The target is a site-specific integrase from Pseudomonadota, possibly a single domain of it.

Target sequence: MRSQRPNELGKSIERFFREYLPTLRGTSRHTIRNYRDALVLFLRFTSSQTAKAIEDLDLVDFTAKQVQDFLAFLEAERHNGVATRNARLAALHTFSRFLATEQPAYLAELQRVLVPTFLGT

Starting minibinder sequence: MTEEEKKEARKKAKEAIEADVKLEKKIFEFIEKNKDKLSAEEIGELYGILNQFWFNNVAPKIKQAAYQ

All structures and effects on binding described here are computed estimates, presumably reasonable but not measured.

In the K25->Y + Y47->I mutant, the binder's predicted hold on the target is weaker. In the starting design, K25 of the first helix lies against target R25, and Y47 of the second covers target N86, A90 and F118. The mutant cannot be placed reliably, so its contacts are unknown. Either a rigid ring replacing flexible lysine or the shorter reach of isoleucine could be responsible, and the starting sequence remains the working design.

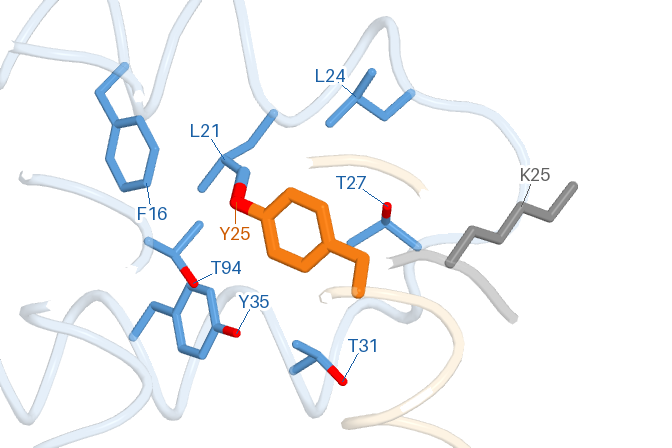
The K25->Y swap, with the old side chain in gray, the new one in orange and target residues, including L24, T31 and Y35, in blue. The close-ups each come from a single predicted structure, whose polar contacts are dashed; the text goes by what most predictions agree on, which may be fewer bonds.

I17->V likely makes the binder neither tighter nor looser than the working design. Both side chains meet target T101 from the first helix. Valine is a methylene shorter but still branched and nonpolar, which apparently suffices here. The swap is not kept.

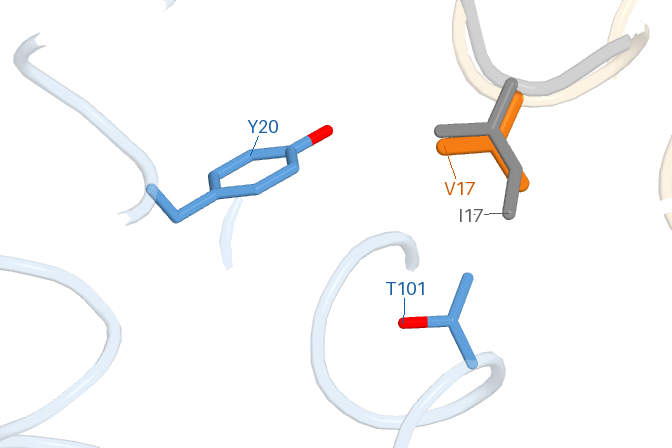
The I17->V swap beside target Y20 and T101.

Mutant F28->W is predicted to behave much like the working design. The binder's phenylalanine rests on target Y35, and the larger tryptophan keeps that contact while also reaching T31. There seems to be room for a bigger ring but little reward for it, so F28 stays.

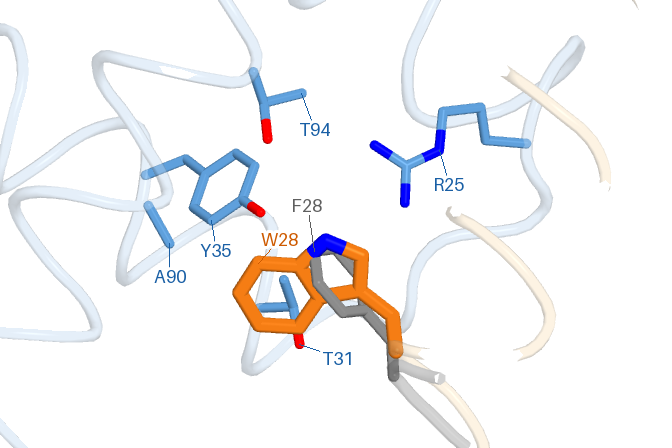
The F28->W swap with target residues including T31 and Y35.

With F55->P, the modelled grip on the target weakens. F55 sits within the binder's second helix, against target Q111 and L114, and the mutant has no dependable bound arrangement. Proline removes much of the contact surface and lacks the backbone NH needed for helical hydrogen bonding, so it probably disturbs the helix as well. It is discarded.

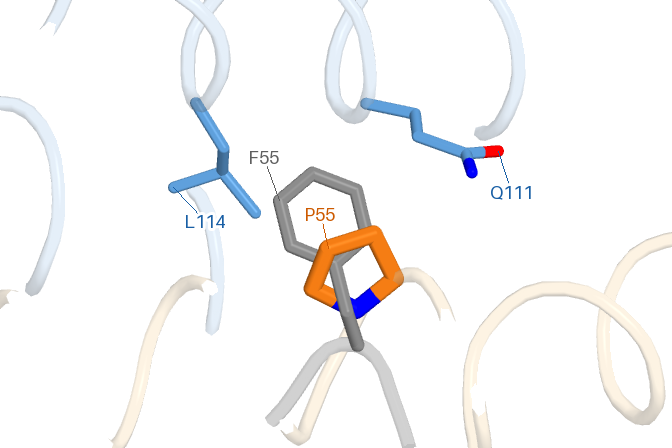
The F55->P swap near target Q111 and L114.

E24->Y + E32->Q likely gives a looser binder. The binder's E24 forms a hydrogen bond with target T94 and a salt bridge with R97, whereas its E32 only grazes target T31. The mutant's position on the target is uncertain. Losing the charge that pairs with R97 is the more obvious explanation, although the two swaps are not separated, and neither is retained.

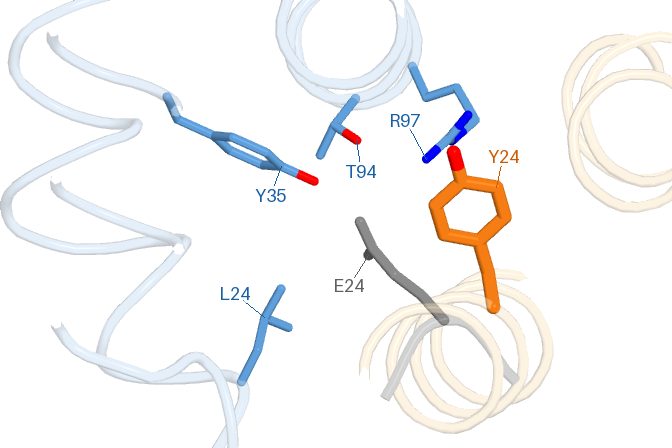
The E24->Y swap near target T94 and R97, with the mutant laid onto the earlier design's pose.

Mutant F55->L emerges as a greatly improved binder in the prediction. Leucine touches the same target residues as phenylalanine, Q111 and L114, while the neighboring binder residue W54 loses contact with Q111. The contacts alone therefore do not explain the gain. Plausibly, a smaller nonpolar side chain that also favors helices seats better against this target helix than a rigid ring does. This mutant becomes the working design.

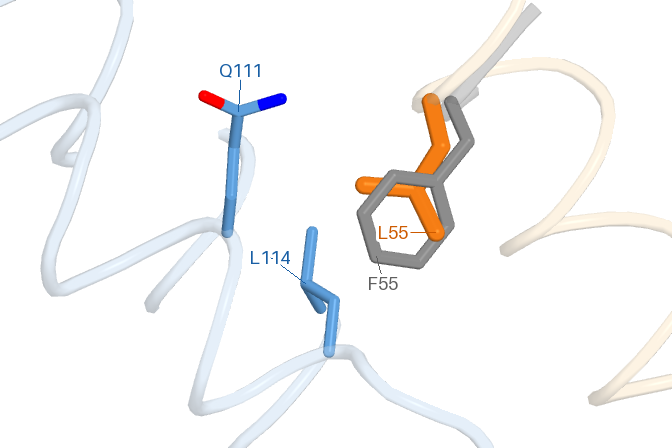
The F55->L swap beside target Q111 and L114.

In the G44->A + A59->T mutant, the computed hold is weaker. Both swaps add bulk along the second helix. Alanine 44 settles on target F118, which glycine only brushed along with N86, and threonine 59 adds target L107 to the existing Q111 contact. Elsewhere, binder E41 gains a hydrogen bond to target T121 and binder I62 reaches A100, but I17 and I62 both leave target T101, and A40 leaves V82. The added bulk may shift the whole binder, trading away established contacts. Both swaps are dropped.

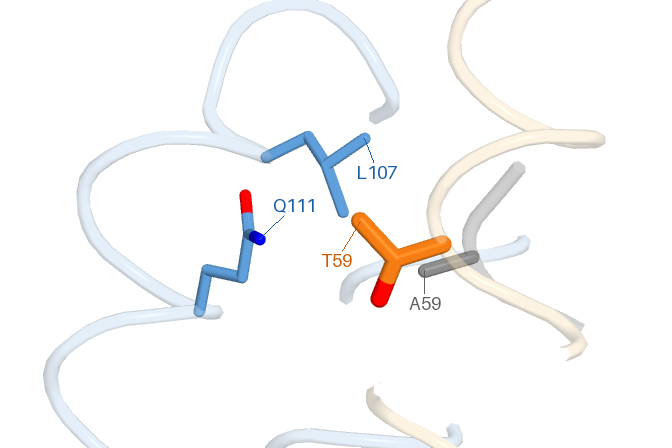
The A59->T swap beside target L107 and Q111.

E45->Q likely leaves binding as tight as in the working design. The glutamate, in the second helix, makes only glancing contact with target T121, and glutamine has no consistent partner. A hydrogen bond appears between binder E24 and target Y20 without evident benefit. The charge at this peripheral position seems dispensable, and the swap is set aside.

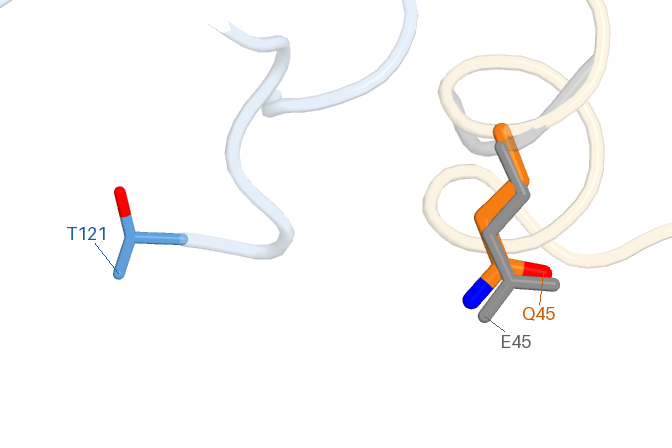
The E45->Q swap near target T121.

Mutant E29->K + L55->F is predicted to be a severely compromised binder. Binder E29 lies against target G26, a contact that lysine does not maintain, and the restored phenylalanine meets target Q111 but not L114. Binder N51 also loses L114 and V21 loses target Y20, though K25 gains a hydrogen bond to the backbone of target L24. Given the earlier single swap at 55, the ring probably accounts for much of the decline, but the charge reversal may contribute. The working design keeps E29 and L55.

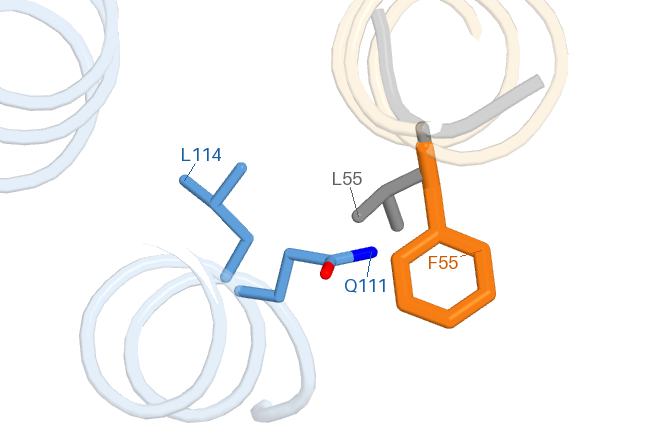
The L55->F swap beside target Q111 and L114.

With A66->F, the predicted hold is essentially unchanged. Near the end of the second helix, alanine already touches P104 in a target loop, and phenylalanine extends the contact to A105. Extra nonpolar surface at this edge of the interface seems to add little, so alanine stays.

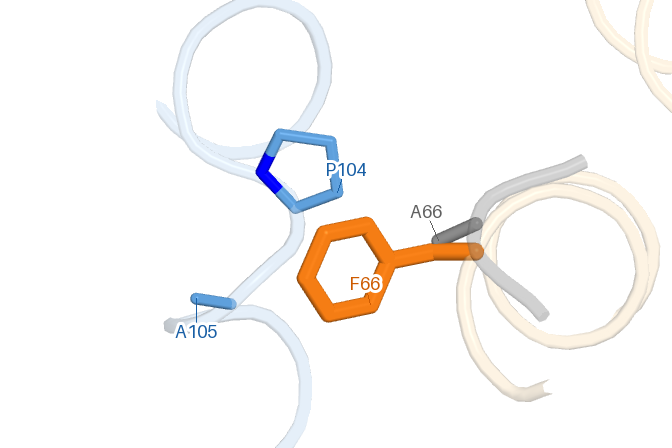
The A66->F swap beside target P104 and A105.

E32->G likely makes the binder looser. The glutamate's faint contact with target T31 disappears, and farther away binder A40 loses target V82 and binder I62 loses P104. So slight a local contact hardly explains the result. Glycine may instead destabilize the first helix and alter how both helices are presented. The swap is rejected.

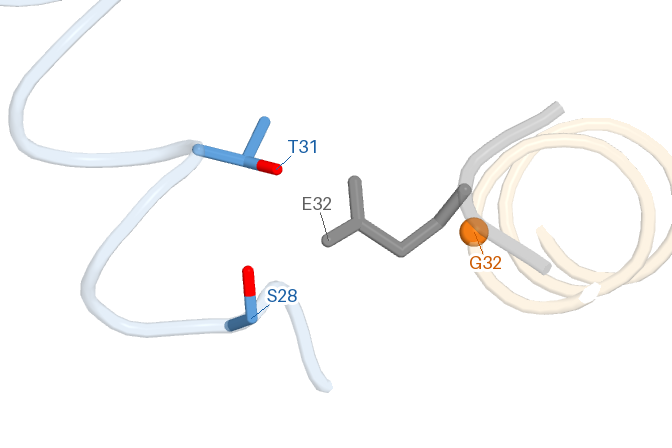
The E32->G swap near target S28 and T31.

Mutant L55->I + I62->S behaves, in the prediction, as a far poorer binder. In the working design, L55 meets target Q111 and L114, and I62 nestles among target T101, P104 and L107. No reliable complex emerges for the mutant. Serine is small and polar for that largely nonpolar patch, while isoleucine branches closer to the backbone than leucine and may fit differently. Either could be costly, and neither is kept.

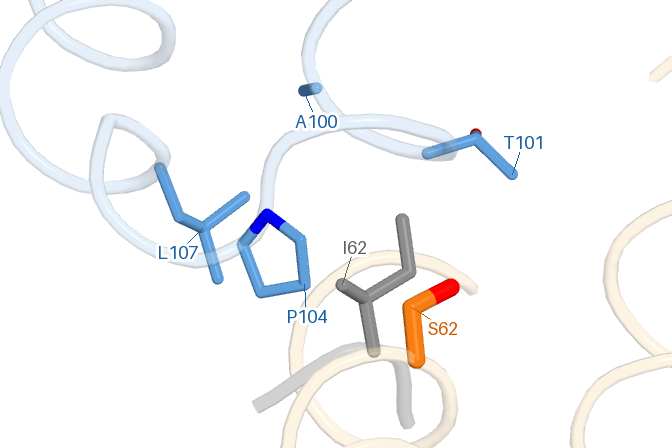
The I62->S swap among target A100, T101, P104 and L107.

In the G44->E + N51->D mutant, the modelled hold is far weaker. Binder G44 lies just within reach of target N86 and F118. Binder N51 hydrogen bonds to target H93, R97 and the backbone of L114, and also rests against that leucine. The mutant's placement is unresolved. Aspartate might seem a good partner for R97, but it cannot donate hydrogen bonds as the asparagine amide can, and glutamate may crowd the space that glycine leaves open. Both are discarded, their separate effects unknown.

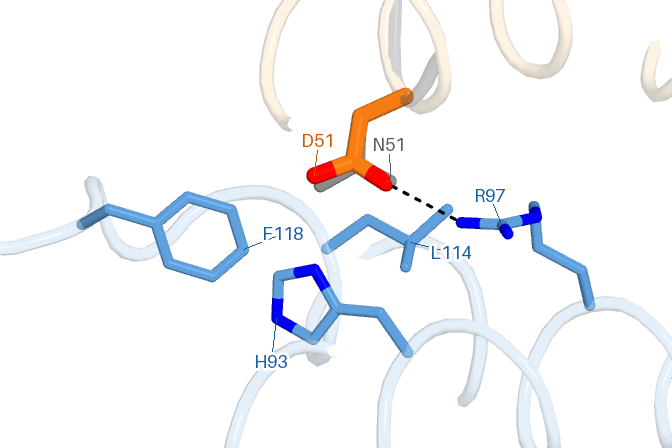
The N51->D swap among target H93, R97, L114 and F118.

E24->D + Y47->R likely makes the binder tighter than the working design. The shorter aspartate gives up the hydrogen bond to target T94 but forms salt bridges with both R25 and R97, where glutamate paired only with R97. Arginine 47 keeps tyrosine's contacts with target A90 and F118, which its long aliphatic stem and flat guanidinium group can both suit. Binder F28 gains target T31, and binder A40 loses V82. An acid shared between target arginines is an attractive explanation, but the credit belongs to the pair, and both swaps enter the working design.

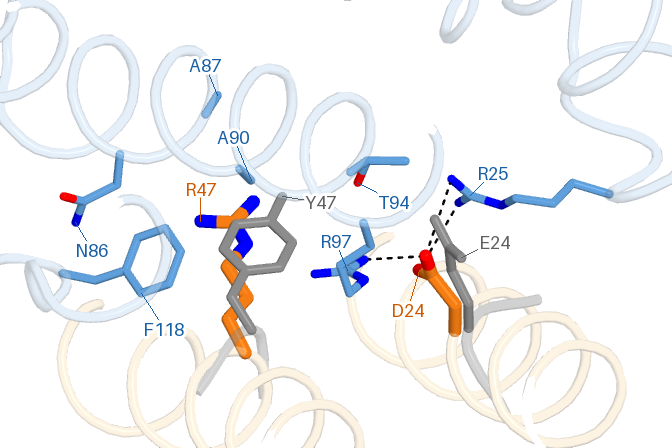
The E24->D and Y47->R swaps with target residues including R25, A90, R97 and F118.

Mutant D24->E + E42->A is predicted to be a poorer binder. Glutamate 24 keeps the salt bridge to target R97 but loses the one to R25, and binder F28 comes away from target T31. Position 42, in the second helix, has no lasting target contact with either side chain. This suggests that the length of the acid at 24 matters, although an indirect effect of A42 cannot be excluded. The working design is unchanged.

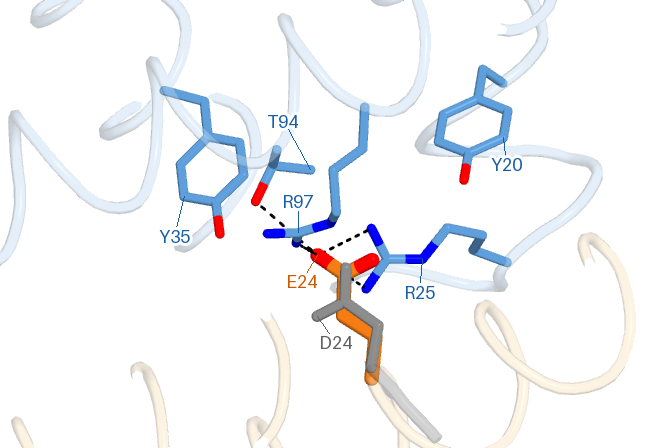
The D24->E swap with target residues including R25, T94 and R97.

With K26->S + A40->D, the computed hold stays about the same. Binder position 26 does not engage the target as either lysine or serine. Binder A40 touches G120 in the target's terminal loop, whereas aspartate only skims V82, A83 and T121. Both positions appear tolerant, unless their effects cancel, and neither swap is adopted.

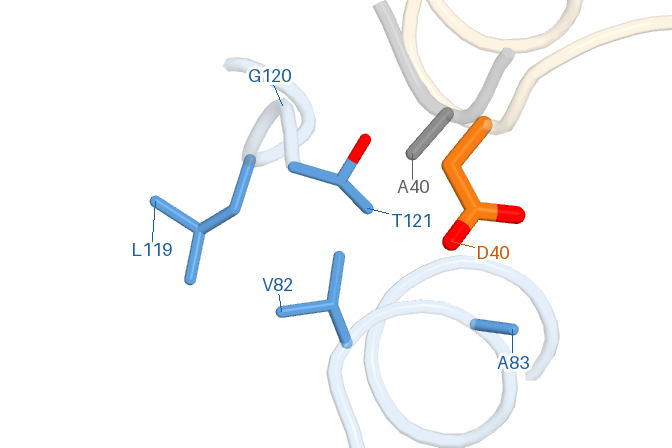
The A40->D swap near target V82, A83, G120 and T121.

Y67->F likely yields a binder neither tighter nor looser. Neither ring, at the tip of the second helix, makes persistent contact with the target, so removing the hydroxyl presumably breaks no interaction across the interface. Y67 remains.

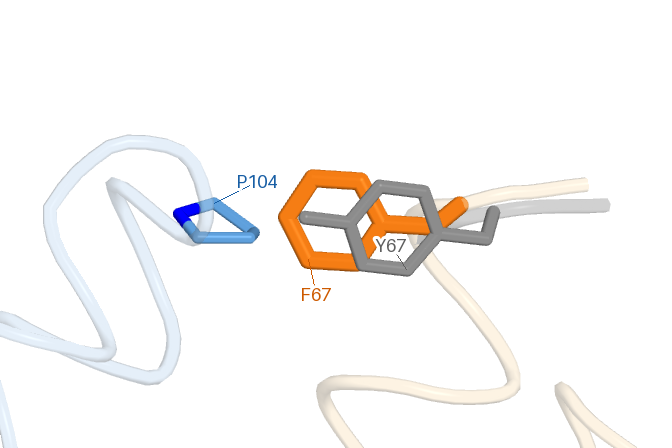
The Y67->F swap with target P104.

Mutant D24->E + I62->F comes out as a badly compromised binder in the prediction. It replaces the aspartate that bridges target R25 and R97 and the isoleucine lodged among target T101, P104 and L107, and it cannot be positioned with confidence. The decline is steeper than for D24->E + E42->A, hinting that phenylalanine is too bulky or the wrong shape at 62, though that swap is not tested alone. Neither change is carried forward.

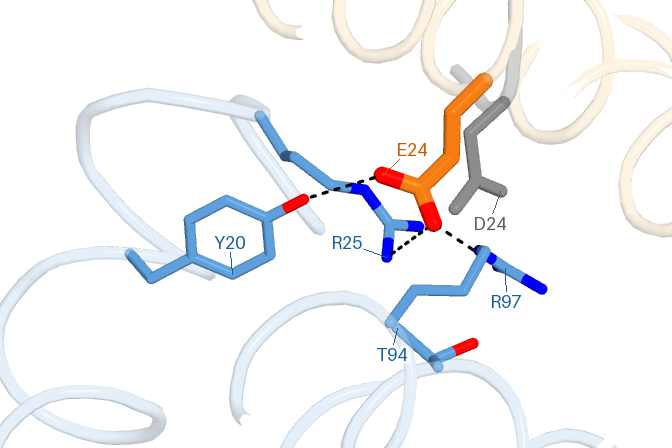
The D24->E swap near target Y20, R25, T94 and R97.

In the G48->K mutant, the predicted hold is unchanged. Glycine, in the second helix, only just reaches target F118, while lysine lies along T117. A long, flexible side chain apparently finds room here, but the new contact brings no clear advantage, and G48 stays.

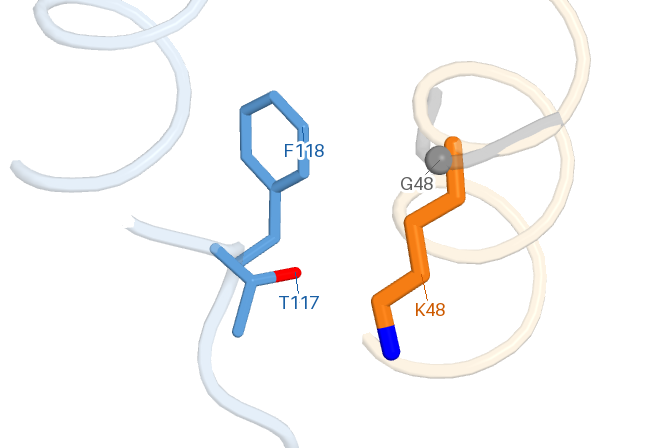
The G48->K swap beside target T117 and F118.

The best design overall carries E24->D + Y47->R + F55->L. It is predicted to bind far better than the starting design, with a confidently modelled interface.

Final sequence: MTEEEKKEARKKAKEAIEADVKLDKKIFEFIEKNKDKLSAEEIGELRGILNQFWLNNVAPKIKQAAYQ

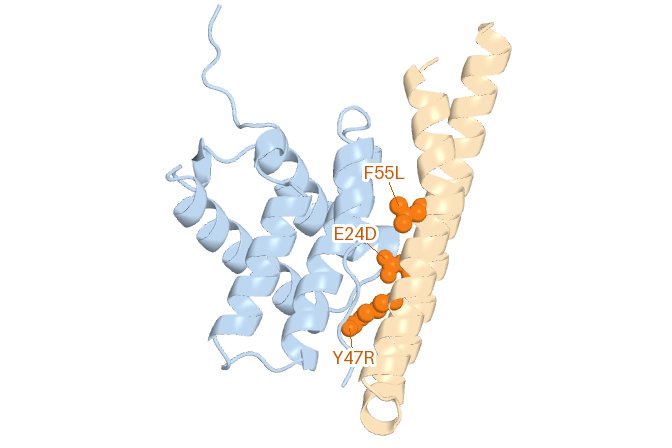
The whole final complex, with the target in pale blue, the binder in pale orange and the side chains that differ from the start as orange spheres.

The predictions favor a binder that surrounds target R97 with complementary groups. In the final model, binder D20 and D24 form salt bridges with it, N51 hydrogen bonds to it and to target H93, and L50 and W54 lie against it. A short acid at 24 that also reaches target R25 and a neutral amide at 51 appear preferable, though both preferences rest on paired swaps. Arginine at 47, adopted together with D24, covers target A90 and F118.

Along the rest of the second helix, the predictions favor nonpolar side chains of well-matched size. The clearest case is leucine at 55, against target Q111 and L114. Beside it, W54, which is never varied, spans target A100, L107 and L114, and isoleucine at 62 fits among T101, P104 and L107. On the first helix, isoleucine or valine at 17 serves for target T101, and phenylalanine or tryptophan at 28 for the region around T31 and Y35.

The predictions argue against phenylalanine or proline at 55 and glycine at 32. Less certainly, since the swaps come in pairs, they disfavor serine or phenylalanine at 62, tyrosine at 24, aspartate at 51, and added bulk at 44 and 59. Extra contacts from larger side chains at 28, 48 and 66 bring no clear predicted gain, so fit at the center of this interface appears to matter more than added surface around it.